# Substitutions in a minibinder against a Sutterella cyclophilin-like protein

The target was a cyclophilin-like domain-containing protein from Sutterella.

Target sequence: MHKPVKHLAVAAASIVVAVGSPAAQTIDMVVDGAIYAIELNASAAAENFAKRLPMKVVWEDFGKLERIARLSERLDVGRDPVVKSPVRGTFAYYVPWGNLCLFRIGGNAPSRDLVELGAVDETALQAVIQSGGREVELRAR

Starting minibinder: MTKLEKLRQLFKENPNDIPALEALITEAYIASANDGDQEISRAFRQLVWDAIQQLKKAKREEAAAQ

A model of the two together, with the target as the first chain:
């Protein structure tokens, strides 16, 4: 009937997790002069990607399912890449070709070839879809 | 004949057939996304890319003929 010790232990564990967890970082994507957020995860791949900013990319259609942009140099994805089934708005890196992916649908089976870097919200995704073949800048916030 | 071989053959046979290329792209992408063998999945994804480039070319040629 006395549960205050459990709540206190949970709070203490939460405090430890917050201190020991690296913060995910936000970067900016500029499309036609408007600024949109990309929320990077705390992975080594995302951190290494952010270190290469600023960069300019050209998104192109990969069917109706992804927007992709090749990087000039391959990304070091590190030891423990985030490998999950993507969803709409997932921002990822396809290792075999060295390209960024922004998923319009997702649902792909998890694959070591497809490393998650982060996500965008619906507004940012629509801006990328509507950017056509125009140049888009990615930059540190 | 494997699905990959069938789709590659359809690509070779229909380089300027826009509806056929669009259907091929969709089918190859689904195959890439769901195949458990990474080498097979990569091959389907390459076919998707090649068909997309051919689709762009076919669309440009169609527009120029107008």
């Amino acid at each position: 009937m006395h549960k205050p010790v459990k709540h206190l232990a949970v709070a203490a564990a939460s405090i430890v997790v917050a201190v020991g967890s690296p913060a995910a970082q936000t970067i900016d994507m500029v499309v036609d002069g408007a600024i949109y957020a990309i929320e990077l995860n705390a992975s080594a791949a995302a951190e290494n990607f952010a270190k290469r900013l600023p960069m300019k990319v050209v998104w192109e259609d990969f069917g109706k399912l992804e927007r992709i942009a090749r990087l000039s140099e391959r990304l070091d994805v590190g030891r423990d890449p985030v490998v999950k089934s993507p969803v709409r708005g997932t921002f990822a890196y396809y290792v075999p070709w060295g390209n960024l992916c922004l998923f319009r649908i997702g649902g792909n089976a998890p694959s070591r070839d497809l490393v998650e870097l982060g996500a965008v919200d619906e507004t940012a995704l629509q801006a990328v879809i509507q950017s056509g073949g125009r140049e888009v800048e990615l930059r540190a916030r | 004949m494997t699905k990959l071989e069938k789709l590659r053959q359809l690509f070779k046979e229909n380089p300027n057939d826009i509806p056929a290329l669009e259907a091929l792209i969709t089918e190859a992408y689904i195959a890439s996304a769901n195949d458990g063998d990474q080498e097979i999945s990569r091959a389907f994804r390459q076919l998707v890319w090649d068909a997309i480039q051919q689709l762009k070319k076919a669309k440009r040629e169609e527009a120029a003929a107008q």

Every structure and binding outcome here comes from prediction, not measurement.

## Trial 1

Binder alanine 33 was changed to tryptophan and arginine 45 to tyrosine. Ala33 had touched target Asn108 and shared a backbone hydrogen bond with Ala109. Arg45 had lain against target Phe62, Tyr94 and Trp97, forming a salt bridge with Glu66.

The variant was predicted to bind far worse. Trp33 reached more of the target, including Pro86, Phe103 and Leu114, but lost the backbone bond. Tyr45 kept the aromatic neighbours but only hydrogen-bonded to Glu66. Extra packing apparently could not replace the lost polar interactions.

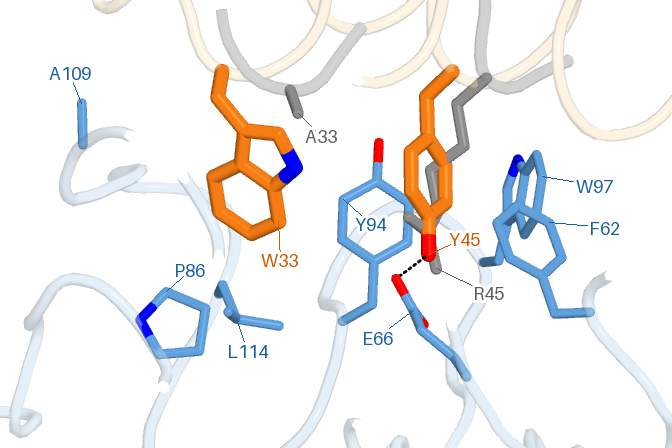
Arginine 45 to tyrosine and alanine 33 to tryptophan (old side chains gray, new orange), with target residues including Glu66 and Ala109 in blue. Each close-up shows one of several predicted models, with close polar atoms joined by dashes; the text follows the consensus of the predictions, so the two can differ.

## Trial 2

Arginine 45, the binder's partner for target Glu66, was changed to phenylalanine, and glutamine 46, which touched target Trp97, to tyrosine.

The pair was expected to hurt badly, and no reliable binding pose emerged. Losing the salt bridge was a plausible cause.

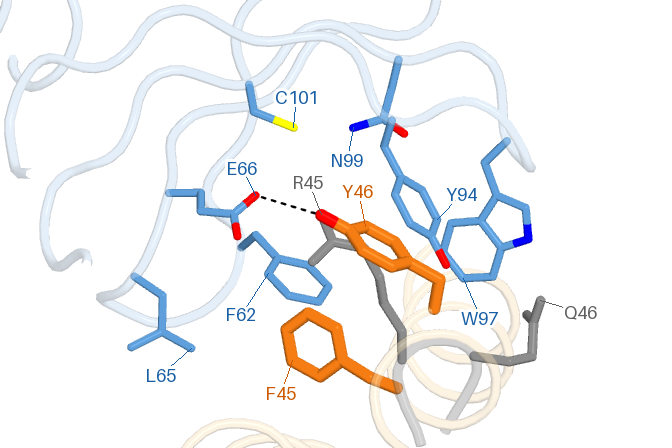
Arginine 45 to phenylalanine and glutamine 46 to tyrosine, near target Glu66 and Trp97.

## Trial 3

The binder substitutions were arginine 42 to asparagine and valine 48 to tryptophan. Arg42 had rested on target Pro96 and formed a salt bridge with Asp113, while Val48 had touched target Phe62.

Predicted binding was much worse, and the binder's placement was uncertain. Asparagine lacks the charge to pair with Asp113, and tryptophan may have crowded Phe62.

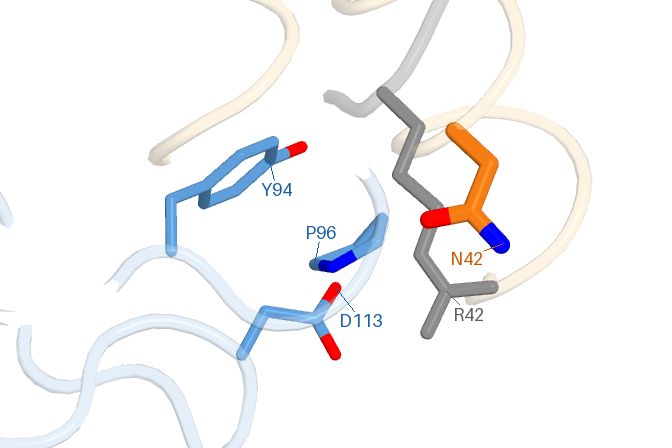
Arginine 42 to asparagine, near target Tyr94, Pro96 and Asp113.

## Trial 4

The binder's third helix took three substitutions: arginine 42 to tyrosine, arginine 45 to valine and tryptophan 49 to histidine. The arginines had paired with target Asp113 and Glu66, and Trp49 had covered target Glu60, Phe62, Ile68 and Trp97.

The set was predicted to be severely damaging and gave no dependable pose. Giving up both charges and a broad ring probably removed too much at once.

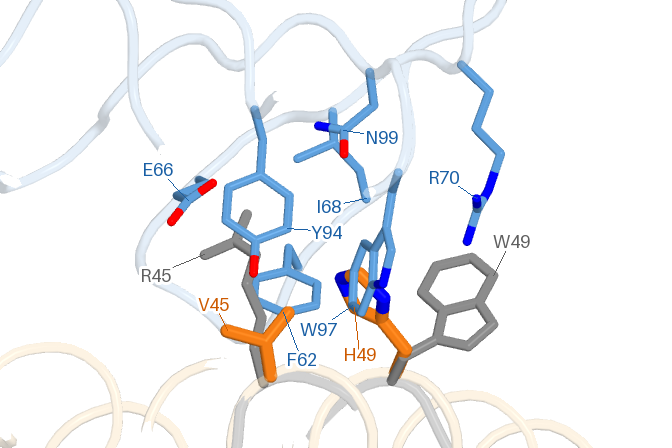
Arginine 45 to valine and tryptophan 49 to histidine, overlaid on the parent's pose near target Phe62, Glu66 and Trp97.

## Trial 5

Binder isoleucine 25, which grazed target Gly63, was changed to tyrosine, and arginine 42, the partner of target Asp113, to leucine.

The variant was predicted to bind far worse, with no clear pose. Leucine cannot form a salt bridge, although the bulkier Tyr25 may also have contributed.

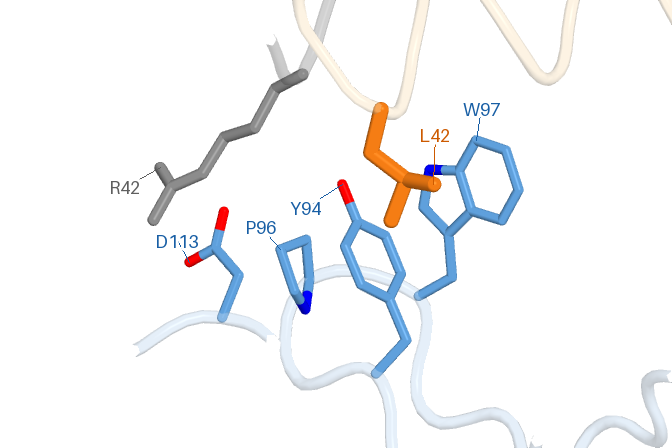
Arginine 42 to leucine, overlaid on the parent's pose near target Pro96 and Asp113.

## Trial 6

Binder glutamine 38 was changed to lysine and isoleucine 52 to threonine. Gln38 had hydrogen-bonded to target Asp113, and Ile52 had leaned on target Phe62.

The pair was predicted to be advantageous, and this design became the parent for subsequent trials. Lys38 formed a salt bridge with Asp113, while Thr52 touched target Asp61 and hydrogen-bonded to the backbone of Gly63. Either the added charge or threonine's hydroxyl could have accounted for the gain.

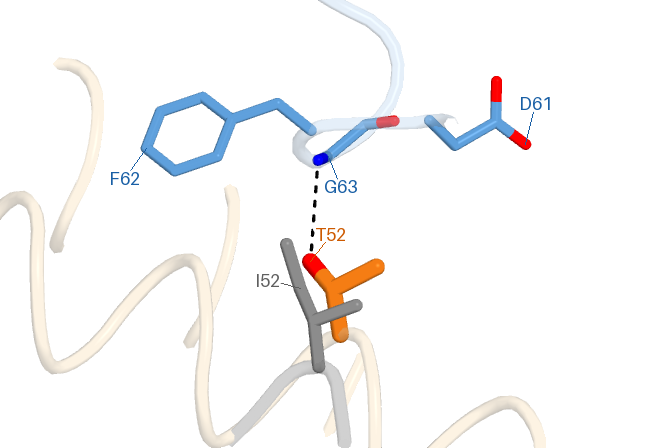
Isoleucine 52 to threonine, beside target Asp61, Phe62 and Gly63.

## Trial 7

Tyrosine 29, on the binder's second helix, was changed to tryptophan, and threonine 52 to lysine. Tyr29 had nestled against target Phe62, Leu65 and Glu66, hydrogen-bonding to the last. Thr52 had held the target's Gly63 backbone.

These substitutions were expected to hurt greatly. Yet Trp29 kept its contacts and added target Phe103 and Asn108, while Lys52 exchanged the Gly63 bond for one to the target's Asp61 backbone and a salt bridge with Glu60. The contacts did not readily explain the result.

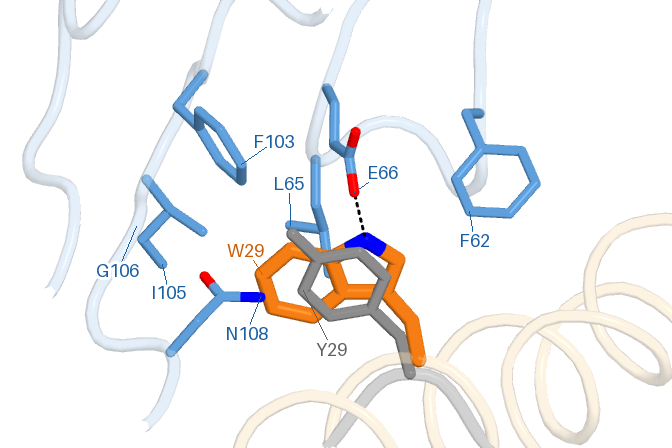
Tyrosine 29 to tryptophan, near target Phe62, Glu66, Phe103 and Asn108.

## Trial 8

The binder substitutions were tyrosine 29 to arginine and alanine 33 to glutamate. Tyr29 had touched target Phe62, Leu65 and Glu66, and Ala33 had adjoined the target loop at Asn108 and Ala109.

Much worse binding was predicted, without a trustworthy pose. Long, charged side chains probably suited neither the ring's partly hydrophobic site nor the close approach to the loop.

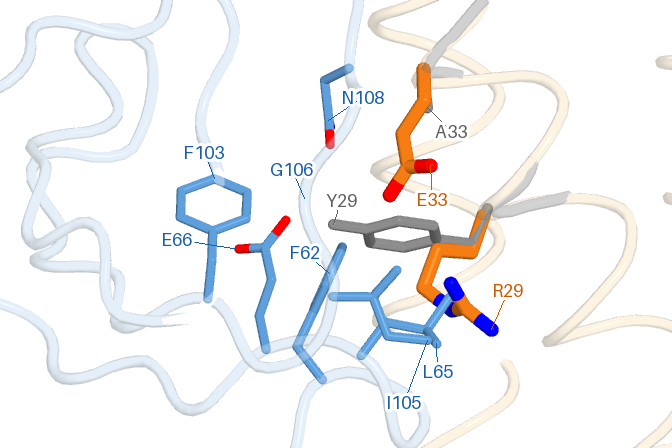
Tyrosine 29 to arginine and alanine 33 to glutamate, overlaid on the parent's pose near target Phe62, Glu66 and Asn108.

## Trial 9

Binder arginine 45 alone was changed to methionine. It had touched target Phe62, Tyr94 and Trp97 while pairing with Glu66.

The substitution was predicted to be highly damaging and left the pose unresolved. Methionine is long and flexible but neutral, which suggested that this site needed arginine's charged tip as well as its reach.

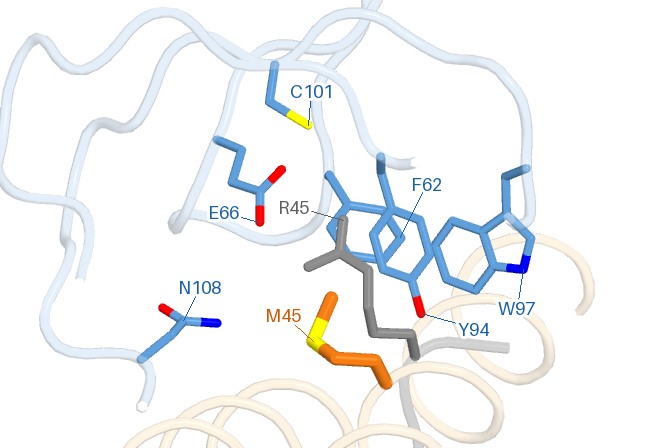
Arginine 45 to methionine, among target Phe62, Glu66, Tyr94 and Trp97.

## Trial 10

Binder arginine 45 was changed to histidine, glutamine 46 to valine and threonine 52 to glycine. Their target partners had included Glu66, Trp97 and Gly63, respectively.

The variant was predicted to bind far worse and could not be placed reliably. Replacing Arg45 with a shorter, mostly neutral histidine may have been enough, and glycine also removed the hydroxyl at position 52.

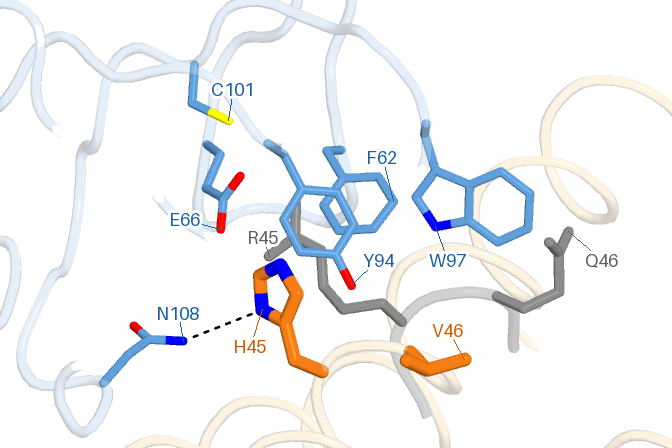
Arginine 45 to histidine and glutamine 46 to valine, near target Glu66 and Trp97.

## Trial 11

Binder valine 48 was changed to isoleucine and tryptophan 49 to threonine. Both had touched target Phe62, and Trp49 had also reached target Ile68 and Trp97.

The pair was expected to hurt severely, and the pose was uncertain. The likelier cause was at position 49, where a small threonine could hardly cover the same hydrophobic patch.

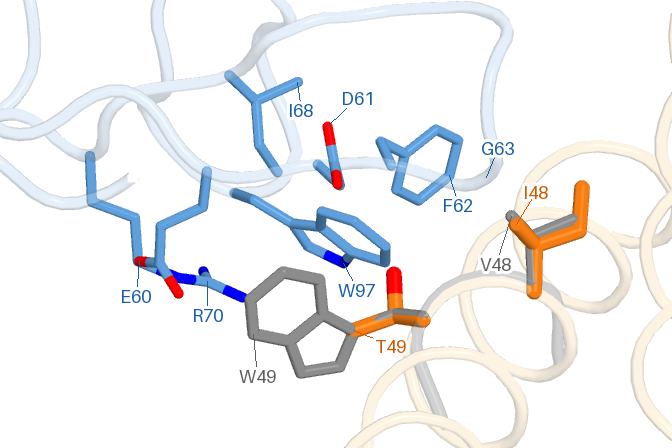
Tryptophan 49 to threonine and valine 48 to isoleucine, overlaid on the parent's pose near target Phe62, Ile68 and Trp97.

## Trial 12

The sole substitution was binder tyrosine 29 to glutamate. The ring had lain against target Phe62 and Leu65, with a hydrogen bond to Glu66.

Predicted binding was far worse. Glu29 instead touched target Gly63, Lys64 and Leu65, hydrogen-bonding to the backbones of the latter two. It had lost Phe62 and Glu66, plausibly because it lacked a ring and shared Glu66's negative charge.

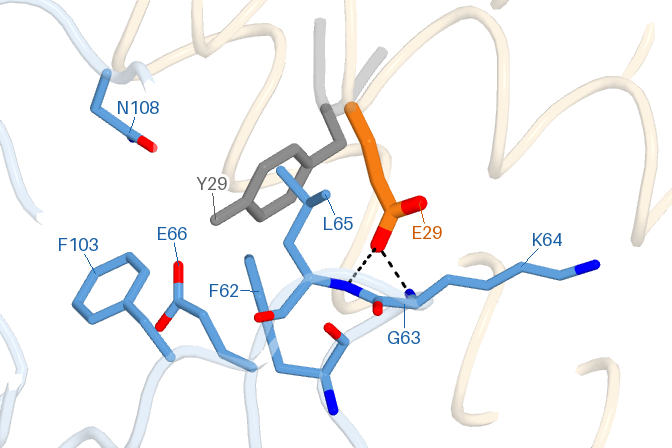
Tyrosine 29 to glutamate, beside the target stretch from Phe62 to Glu66.

## Trial 13

Binder alanine 33 was changed to leucine, glutamine 46 to glycine and lysine 56 to alanine. Ala33 had met target Asn108 and Ala109, Gln46 had touched target Trp97, and Lys56 had formed a salt bridge with target Glu60.

The variant was predicted to bind worse. Leu33 still touched Asn108 but lost the backbone bond to Ala109, Gly46 only brushed Trp97, and the salt bridge vanished. Any of these losses might have outweighed Thr52's added packing against target Gly63.

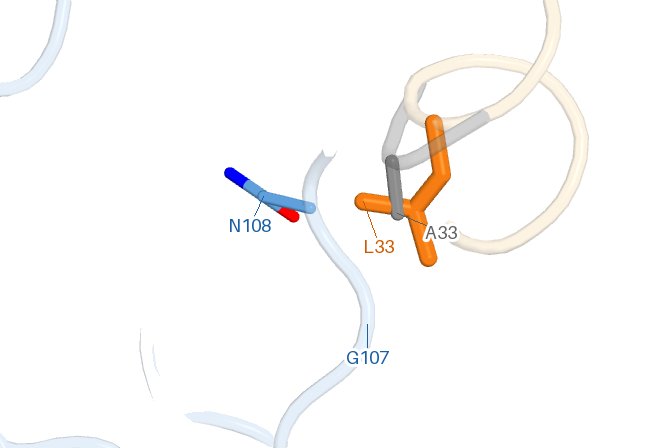
Alanine 33 to leucine, beside target Gly107 and Asn108.

## Trial 14

Binder alanine 33 was changed to glycine. It had rested on target Asn108, with its backbone hydrogen-bonded to that of Ala109.

The substitution was expected to help and was carried into the parent. Gly33 gave up the Asn108 packing but kept the backbone bond. Removing the methyl group may have let the helix sit more comfortably against the target loop.

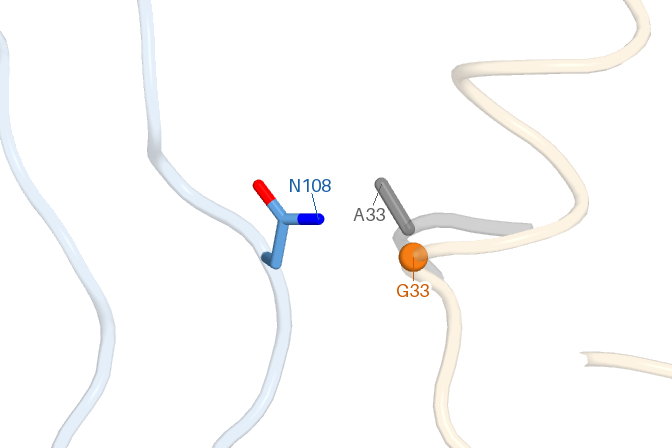
Alanine 33 to glycine, beside target Asn108.

## Trial 15

Binder glutamate 22, in only glancing contact with target Lys64, was changed to aspartate.

This was predicted to be tolerated, with essentially unchanged binding, so the parent was kept. Asp22 retained the charge and the marginal contact, which probably explained the lack of effect. Binder Lys59 also ceased to lie near target Lys64, without evident benefit.

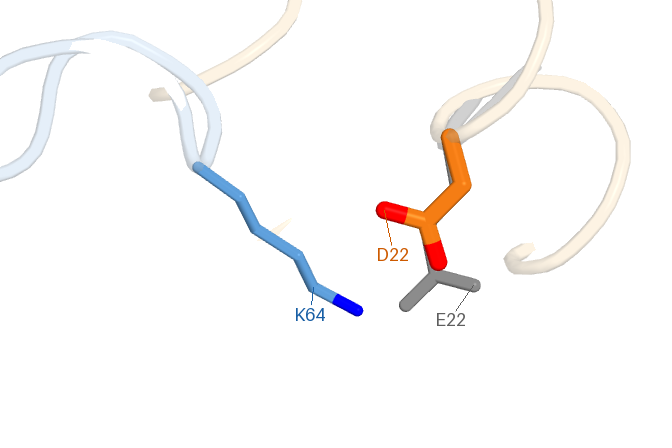
Glutamate 22 to aspartate, near target Lys64.

## Trial 16

The binder substitutions were tyrosine 29 to histidine, glutamate 39 to aspartate and threonine 52 to isoleucine. In this parent, Tyr29 had hydrogen-bonded to target Glu66 and Asn108, and Thr52 to target Gly63. Glu39 had no lasting target contact.

The set was predicted to be strongly damaging. His29 lost the Asn108 bond, Ile52 returned to target Phe62 without the Gly63 bond, and Asp39 remained unengaged. Binder Gln46 and Trp49 also lost target Trp97 and Ile68, respectively, suggesting a wider loosening.

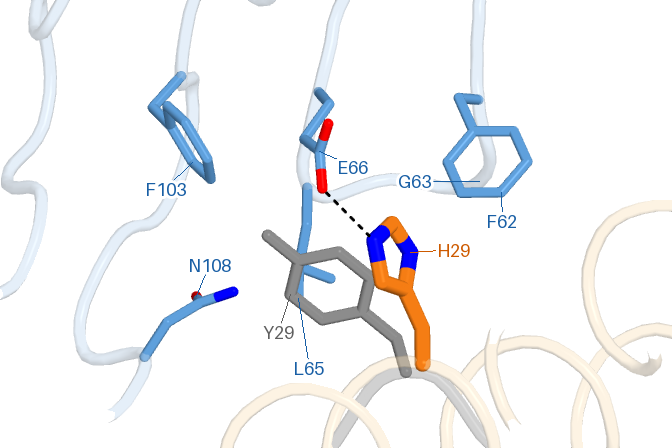
Tyrosine 29 to histidine, near target Phe62, Glu66 and Asn108.

## Trial 17

Binder aspartate 35 was changed to phenylalanine, arginine 45 to valine and valine 48 to leucine. Asp35, in a loop, had no stable target contact. The other two had touched target Phe62, with Arg45 also paired to target Glu66.

Far worse binding was predicted, and no convincing pose emerged. Given trial 9, losing Arg45 was the leading explanation.

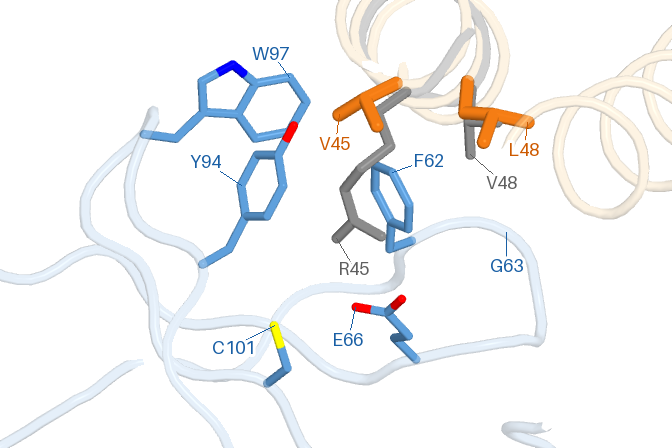
Arginine 45 to valine and valine 48 to leucine, overlaid on the parent's pose near target Phe62 and Glu66.

## Trial 18

Binder threonine 26 was changed to isoleucine, aspartate 35 to glutamate and lysine 59 to glutamate. The first two had no consistent target contact, and Lys59 had lain near the similarly charged target Lys64.

The variant was predicted to bind better and became the parent. None of the new side chains steadily touched the target, but binder Tyr29 gained packing against target Ile105, and Thr52 against target Gly63. Relief of charge repulsion may have helped, although separating those lysines had brought no gain in trial 15. A subtle reseating of the binder was also possible.

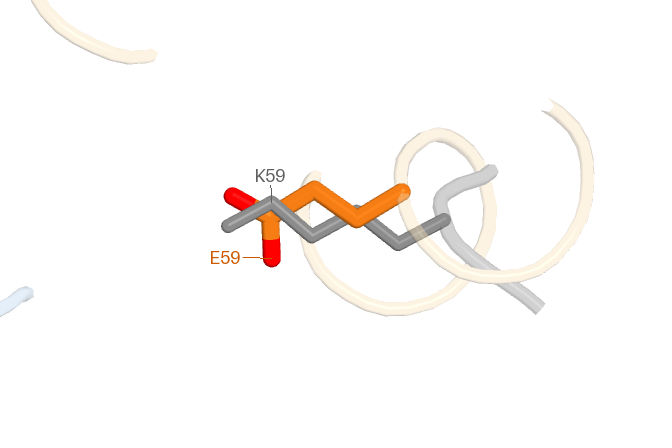
Lysine 59 to glutamate, with no target residue near enough to be drawn.

## Trial 19

Binder glycine 33 was changed to alanine and threonine 52 to isoleucine, restoring two starting residues. Gly33 had hydrogen-bonded to the backbone of target Ala109, and Thr52 to that of target Gly63.

The pair was expected to hurt greatly. Ala33 kept its backbone bond and regained target Asn108, while Ile52 touched target Phe62 and Gly63 without a hydrogen bond. The restored methyl and the missing hydroxyl may both have mattered.

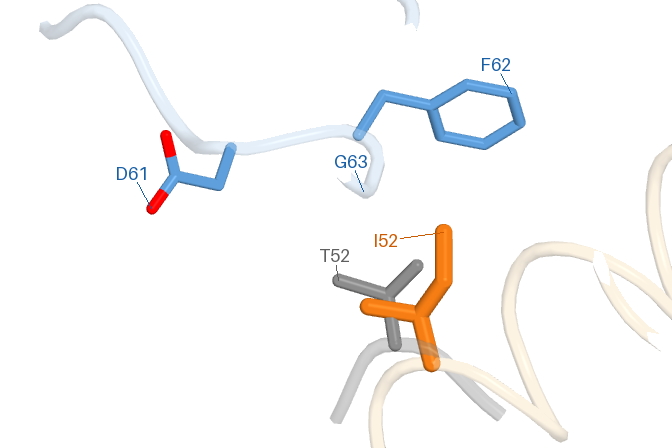
Threonine 52 to isoleucine, beside target Asp61, Phe62 and Gly63.

## The final design and what the target favored

The best design came from trial 18 and was predicted to bind far better than the start, with a confidently modelled interface. It carried Lys38 and Thr52 from trial 6, Gly33 from trial 14, and Ile26, Glu35 and Glu59 from trial 18.

Final minibinder: MTKLEKLRQLFKENPNDIPALEALIIEAYIASGNEGDKEISRAFRQLVWDATQQLKKAEREEAAAQ

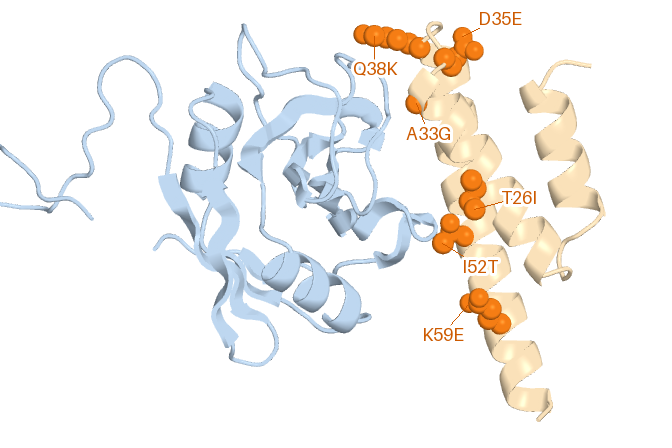
The final complex, with the target pale blue, the binder pale orange and side chains that differ from the start as orange spheres.

The predictions favored a binder that surrounded target Phe62 and supplied partners for nearby acidic residues. The clearest preferences, each supported by a single substitution, were arginine at 45 to pair with target Glu66 among aromatic rings, tyrosine at 29 to combine ring packing with a hydrogen bond to Glu66, and glycine at 33, where the backbone met target Ala109.

Evidence for the other positions came only from combined substitutions. It favored arginine at 42 for target Asp113, a broad tryptophan at 49 over target Phe62, Ile68 and Trp97, a compact valine at 48, glutamine at 46 against target Trp97, and a small, hydroxyl-bearing threonine at 52 for the target's Gly63 backbone.

The predictions argued against removing either arginine's charge, adding bulk at 33, placing a charge at 29 or shrinking Trp49. Larger side chains that merely touched more of the target brought no predicted gain in the combinations tried.